# Substitutions in a minibinder against a DNA primase/polymerase domain

The target is a DNA primase/polymerase bifunctional N-terminal domain-containing protein from Actinomycetes, and the binder is a 71-residue minibinder with three helices.

Target sequence: MTNGLECALACVERGWPVVPGALWHNDNYMDPVFGREWESLELCPADMAVTDEDLVRLWWPVLPSRLMRSTLVVTVADLVAVALELDRAEHLVTLKAFTADPTPVVVVPAFERPAVFLLSSSRGLSREEIFPIGATVPLPPSVVEGREVSWLSPMADCEELMTGEQLSLLMM

Starting binder: MKELEEFYKKLNEFFKDMSPEELKELIKKLKKMLIKVKKKVDNNDDDDDYDTFFFLLMRFYMVALKKLRNQ

The two are predicted to dock like this:
């Protein structure tokens, strides 16, 4: 079973900045300090994101306890996120051109556009589908609004990130 | 969200006038405390007091590191 620490370590290995996210417990997020109904997945500002393995190992707990943190990846200039409708994304990930050189895709059921593609650039894509720089994307095994986040295209199967131009061509 | 923003504002104010030398010493102390508390957190599933203390220290530590980096 993959946990938040394993996810965060996989991210920083690729140079992806991460912050811990709040756990979902009994219909609410929980903050370890404030301890009450918490309305946000985010426990800290995105500008505190880390790419340092030693910091990840310090900040994320190693046991599946109430301190287990989810992992949020933070968008930067060369790690962008684009949200698409689920049906559209499910089609795209079956294409031979996609499977030959895939890019990570997470499904966040709580989002209006649940399928989030991680890309190396947003060039060629509609601005309405693109997350702003410094946005957070929850990764499995995160739980958002009581619903589990899952991989449609696992990061473990992806050597490099697709560009927005490459994704745009697939969508033609 | 408002509570988190207010918390980080107060935390940044705490570090506002610290010199780089003071920050380095504080970061050193915070790291030592974090390592000790982390061991207890990682070995004790049900102790809420250590969980709260650890995360509070970690937030202090990360803000201090960020401030030092920006100097």
């Amino acid at each position: 079973m993959t946990n938040g620490l394993e996810c965060a370590l996989a991210c920083v290995e690729r140079g992806w900045p991460v912050v811990p996210g709040a756990l979902w417990h009994n219909d609410n997020y929980m903050d370890p300090v404030f301890g009450r109904e918490w309305e946000s997945l985010e426990l800290c500002p995105a500008d505190m994101a880390v790419t340092d393995e030693d910091l990840v190992r310090l900040w994320w707990p190693v046991l599946p306890s109430r301190l287990m943190r989810s992992t949020l990846v933070v968008t930067v200039a060369d790690l962008v996120a684009v949200a698409l409708e689920l049906d559209r994304a499910e089609h795209l990930v079956t294409l031979k051109a996609f499977t030959a050189d895939p890019t990570p895709v997470v499904v966040v059921p709580a989002f209006e556009r649940p399928a989030v593609f991680l890309l190396s650039s947003s060039r060629g894509l509609s601005r309405e589908e693109i997350f702003p720089i410094g946005a957070t994307v929850p990764l499995p095994p995160s739980v958002v609004e009581g619903r589990e986040v899952s991989w449609l295209s696992p990061m473990a199967d992806c050597e490099e990130l697709m560009t927005g131009e490459q994704l745009s061509l697939l969508m033609m | 969200m408002k509570e988190l923003e207010e918390f980080y504002k107060k935390l940044n104010e705490f570090f506002k006038d610290m010199s780089p030398e003071e920050l380095k010493e504080l970061i050193k102390k915070l790291k030592k405390m974090l390592i000790k508390v982390k061991k207890k957190v990682d070995n004790n599933d049900d102790d809420d007091d250590y969980d709260t203390f650890f995360f509070l220290l970690m937030r202090f530590y990360m803000v201090a590191l960020k401030k030092l980096r920006n100097q």

The site combines a hydrophobic surface, including target Trp38, Leu43, Met48, Leu58 and Trp59, with the charges of target Asp31, Asp47 and Arg66. All structures and binding outcomes here come from computational prediction, not measurement. Each candidate carries substitutions in the running best, initially the starting binder, and is compared with it.

## L56R, R59Q and K66E

With L56R, R59Q and K66E, predicted affinity falls sharply, and no reliable pose emerges. In the starting binder, Arg59 forms a salt bridge with target Asp31 and hydrogen-bonds to the target's Leu43 backbone, while binder Lys66 pairs with target Asp47. Glutamine removes one positive charge, and glutamate reverses the other beside an acidic partner. Either could be costly, as could placing arginine where binder Leu56 grazes target Val33.

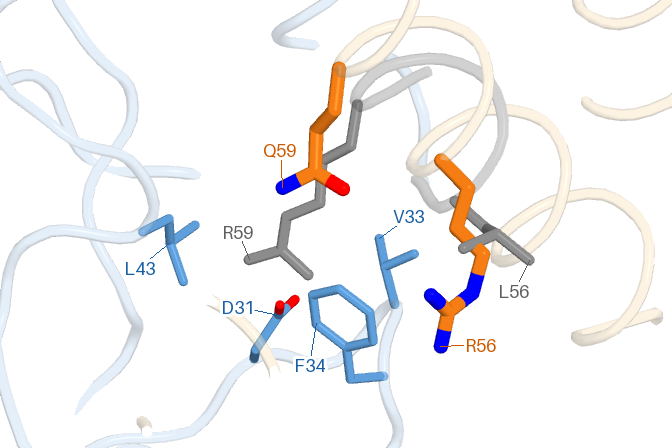
R59Q and L56R near target Asp31, Val33, Phe34 and Leu43, with old side chains gray, new ones orange and target residues blue. Each close-up shows one of several predicted models, with close polar atoms joined by dashes; the description keeps to bonds found in a majority of the models.

## D51W and M62L

The candidate with D51W and M62L ranks about level with the starting binder, which is retained. Binder Trp51 gives up the salt bridge to target Arg66 and rests against target Pro61 and Leu67. Binder Leu62 keeps methionine's contact with target Trp59 and adds target Leu55. The new packing may offset the lost charge pair.

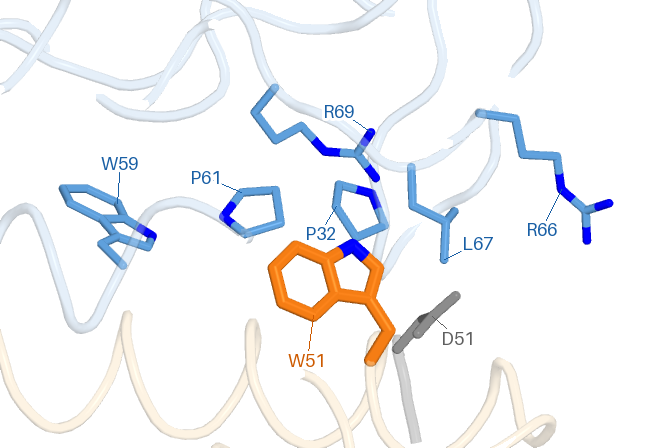
D51W with target Trp59, Pro61, Arg66 and Leu67.

## M58F and R59Q

Together, M58F and R59Q are predicted to destabilize the complex severely, leaving its geometry uncertain. Binder Met58 lies against target Leu58 and Trp59, where a rigid ring may fit less readily than a flexible chain. The recurrence of R59Q suggests that the bridge to target Asp31 matters, although that substitution is never tested alone.

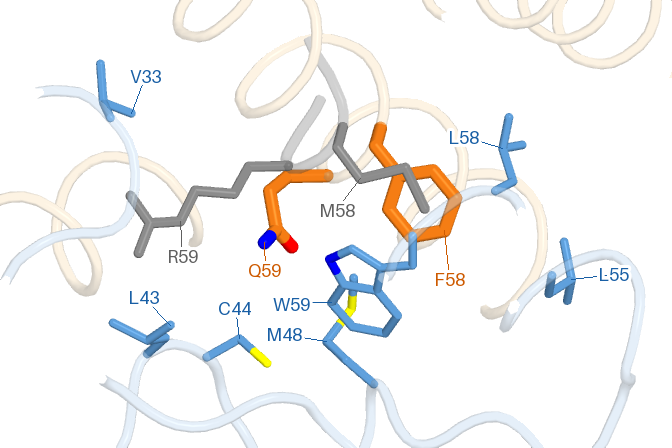
M58F and R59Q with target Leu43, Leu58 and Trp59.

## F54H

Predicted affinity rises with F54H, and this candidate becomes the running best. In helix 3, binder Phe54 only brushes target Leu58 and Trp59. Histidine packs against that tryptophan and hydrogen-bonds to the target's Leu58 backbone, so a ring with polar atoms appears to suit this pose. Nearby, binder Asp51 switches its salt bridge from target Arg66 to target Arg69.

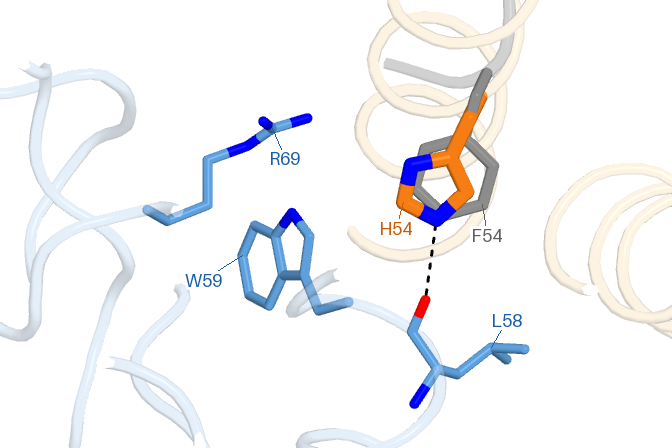
F54H beside target Leu58, Trp59 and Arg69.

## K38E, D45I and M62F

Combining K38E, D45I and M62F ranks far worse and yields no dependable pose. In the running best, binder Lys38 hydrogen-bonds to the backbone of target Arg57 and Trp60, and glutamate cannot donate such bonds. Binder Asp45 sits in a loop against target Pro64, and binder Met62 nestles among target Val50, Leu55 and Trp59. The contributions of these substitutions cannot be separated.

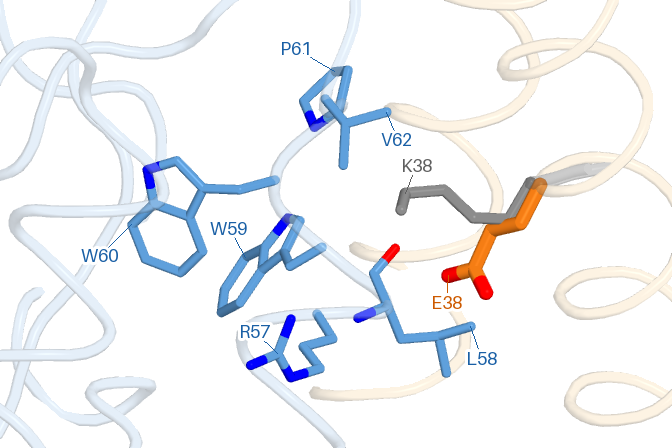
K38E, overlaid on the earlier pose, near target Arg57, Leu58 and Trp60.

## L34F and L56H

The pair L34F and L56H is predicted to impair binding greatly, and the binder cannot be placed with confidence. Binder Leu34, in helix 2, packs against target Leu58, where phenylalanine may be too bulky. Binder Leu56 has little contact with the target, yet both candidates replacing it fare badly. It might support the binder's own fold.

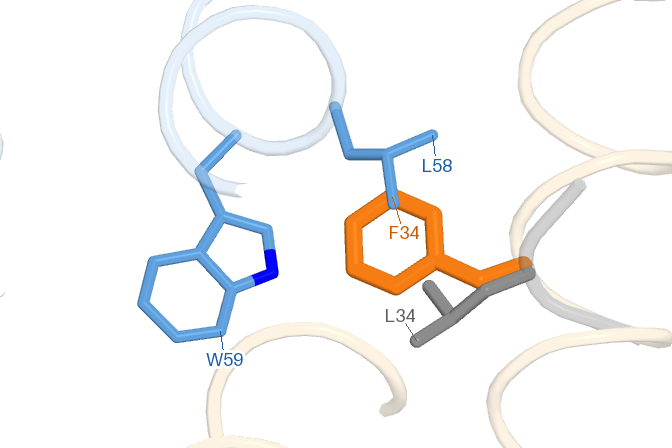
L34F beside target Leu58 and Trp59.

## E3Y and L4A

E3Y and L4A leave predicted affinity essentially unchanged and are not carried forward. Binder residue 3 trades target Trp38 for Glu37, while binder Ala4 keeps Trp38 but no longer reaches target Leu43 or Cys44. Binder Tyr8 and Arg59 gain contact with that tryptophan, perhaps compensating for the smaller side chain.

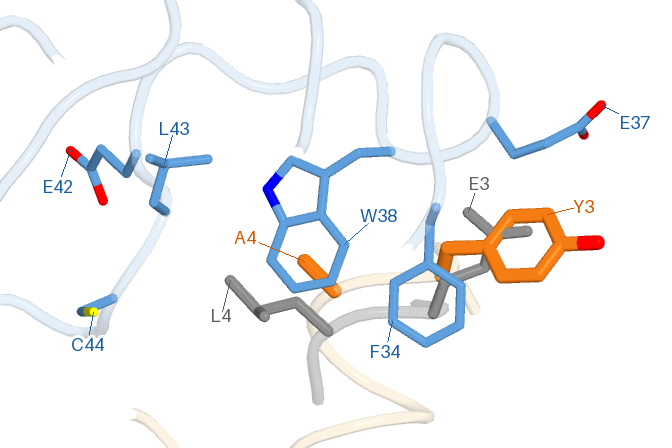
L4A and E3Y with target Glu37, Trp38, Leu43 and Cys44.

## I35F and D46Y

With I35F and D46Y, the ranking holds steady and the running best stands. Binder Phe35 packs on target Leu58, and binder Tyr46 lies against and hydrogen-bonds to target Arg66, where the original residues made only glancing contact. Binder Val41, however, loses target Pro61. The added contacts bring no evident net benefit.

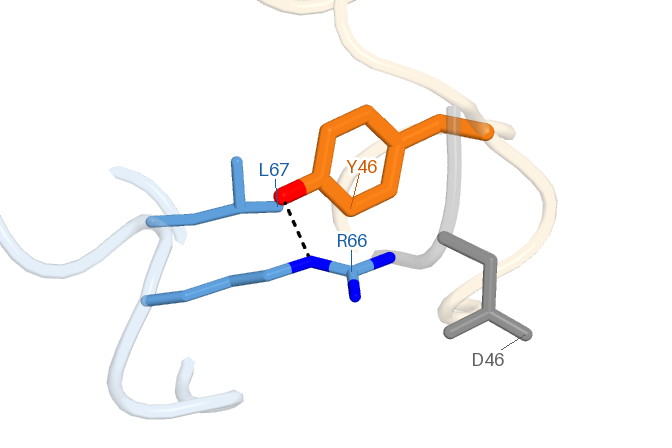
D46Y near target Arg66 and Leu67, with the old binder overlaid on the new pose.

## E3G and R69S

E3G with R69S is predicted to improve binding, and both substitutions are kept. Binder Gly3 gives up most of glutamate's contact with target Trp38, and binder residue 69 has no consistent partner before or after. Binder Tyr61 also loses target Leu55, so the contacts do not explain the gain.

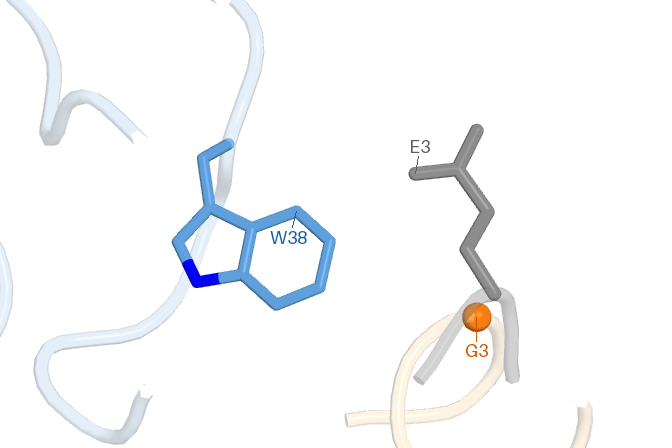
E3G beside target Trp38.

## D48V and M62F

Predicted affinity falls with D48V and M62F. Binder Val48 cannot keep aspartate's salt bridge to target Arg66 and only skims that region. Binder Phe62 retains methionine's partners and adds target Met48. The lost charge pair is a plausible cause, though the ring may also crowd its hydrophobic surroundings.

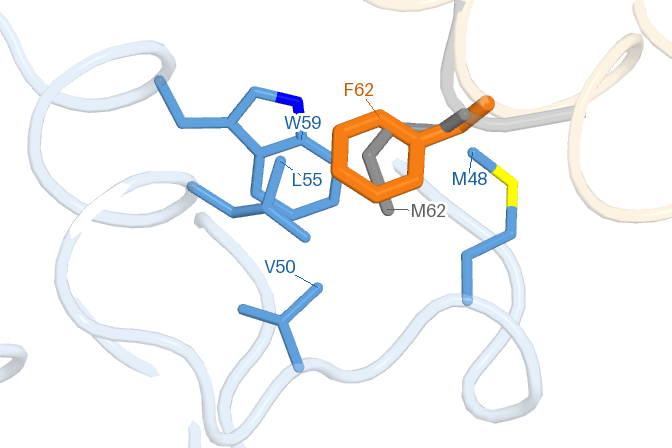
M62F among target Met48, Val50, Leu55 and Trp59.

## M1I and Y8L

The candidate carrying M1I and Y8L ranks far worse. Binder residue 1 makes no lasting contact in either form. Binder Tyr8, by contrast, hydrogen-bonds to the target's Leu43 backbone and packs against target Cys44, Pro45 and Met48. Leucine, shorter and without a hydroxyl, keeps none of this, making Y8L the likelier cause. Contacts from helices 2 and 3 are lost too.

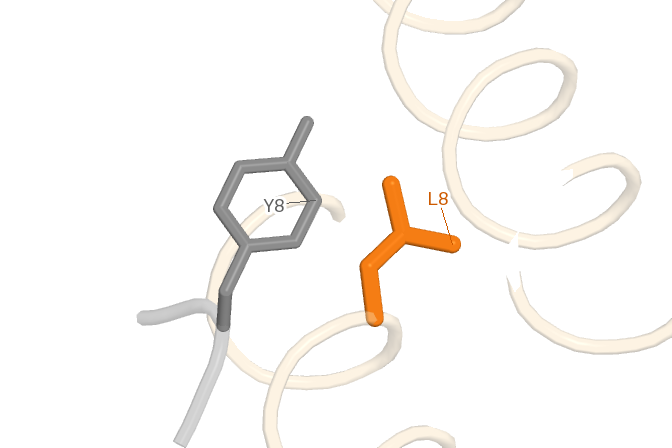
Y8L, with the old binder overlaid on the new pose and no target residue near enough to draw.

## L4W and M62L

L4W and M62L are predicted to destabilize the complex. Binder Trp4 gains target Val33 but loses Cys44, and binder Leu62 adds target Met48. Meanwhile, binder Tyr8 loses its hydrogen bond to target Leu43. Since M62L appeared earlier in a neutral candidate, the bulky tryptophan is more suspect, possibly because it displaces that tyrosine.

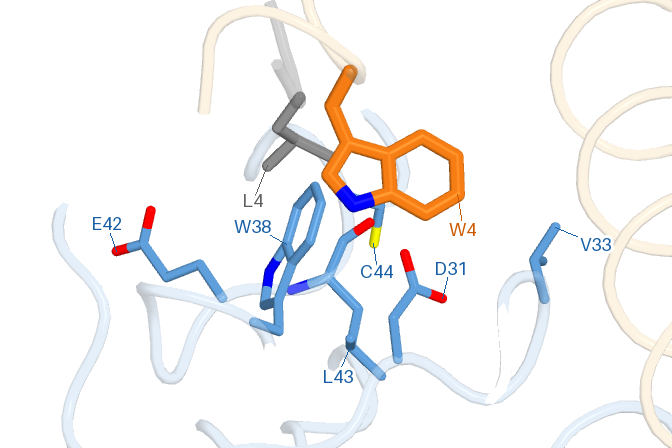
L4W with target Val33, Trp38, Leu43 and Cys44.

## L4F, D51W and M58Y

A steep drop in predicted affinity follows L4F, D51W and M58Y. Binder Phe4 extends its packing to target Glu42 and Pro45, but binder Trp51 forfeits the bridge to target Arg69, and binder Tyr58 loses target Leu58. D51W was tolerated in an earlier background, whereas both candidates with a ring at binder position 58 rank poorly. This hints at limited room there, without isolating it.

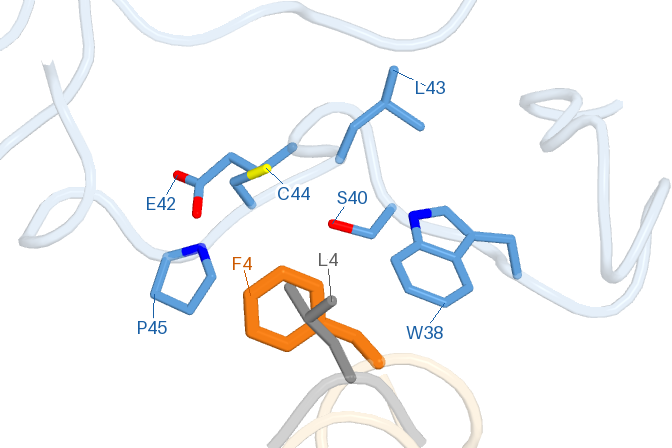
L4F with target Trp38, Glu42, Leu43, Cys44 and Pro45.

## N12R and T52A

N12R and T52A are predicted to stabilize the complex, giving a new running best. Binder Asn12 has no steady partner, whereas the longer, positive arginine forms a salt bridge with target Asp47, against which binder Lys66 stops packing. Binder Ala52 loses threonine's hydrogen bond to the target's Pro32 backbone and most of its packing. The new bridge probably outweighs this loss, though alanine may also favor the helix.

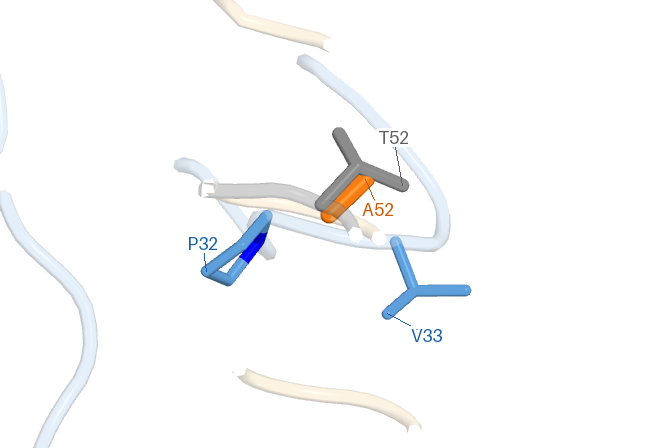
T52A beside target Pro32 and Val33.

## K38S, H54F and L65T

The combination of K38S, H54F and L65T ranks better and is adopted. The pose shifts, and binder Ser38 hydrogen-bonds to the backbone of target Val62 in place of lysine's bonds to target Arg57 and Trp60. The restored binder Phe54 gives up histidine's hydrogen bond and packs on target Leu63 and Pro64. Binder Thr65 leaves target Leu55 to pack on target Leu58 and hydrogen-bond to target Trp59. The preferred ring at position 54 thus seems to depend on the pose, and no single substitution can be credited.

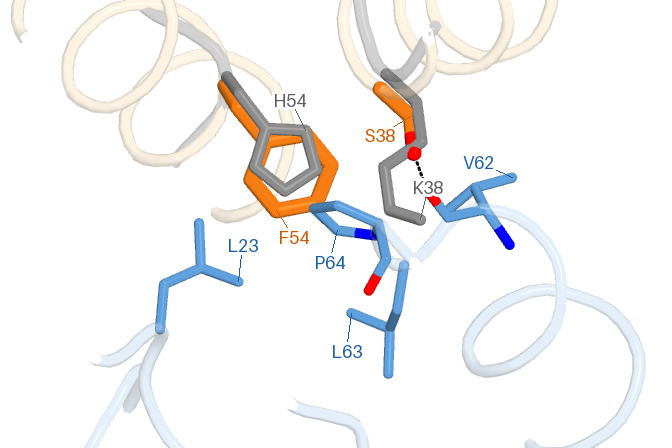
K38S and H54F near target Val62, Leu63 and Pro64, with the old binder overlaid on the new pose.

## The resulting design

This last candidate is the best overall and ranks far above the start, with a confidently predicted interface. It carries E3G, N12R, K38S, T52A, L65T and R69S.

Final binder: MKGLEEFYKKLREFFKDMSPEELKELIKKLKKMLIKVSKKVDNNDDDDDYDAFFFLLMRFYMVATKKLSNQ

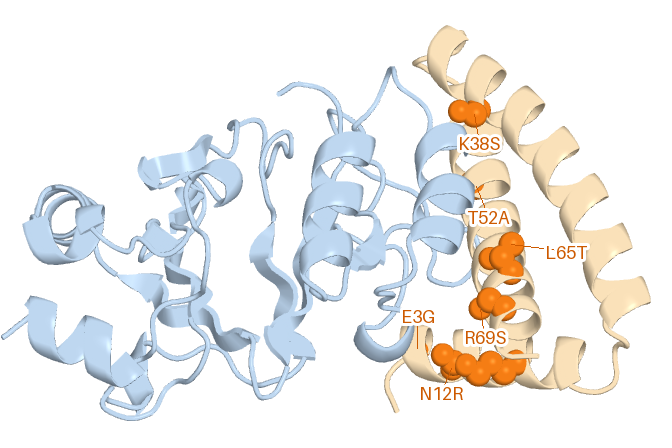
The final complex, with the target pale blue, the binder pale orange and side chains that differ from the start as orange spheres.

## What the target wants from a binder

The predictions favor a hydrophobic center, with binder Phe55 against target Pro32 and Leu43 and flexible methionines at binder positions 58 and 62 against target Trp59. Binder Tyr8 supplies both a ring for packing and a hydrogen bond to the target's Leu43 backbone. Arginines at binder positions 12 and 59 complement target Asp47 and Asp31. In the final pose, binder Ser38, Val41, Asp42 and Phe54 engage the target's Val62 to Leu67 stretch, while binder Thr65 offers a hydroxyl to target Trp59.

The predictions argue against losing binder Tyr8 or Arg59, replacing binder Leu56, making binder positions 38 or 66 acidic, and placing aromatic rings at binder positions 4, 34, 58 or 62. These cautions remain inferences, because each comes from substitutions made in combination.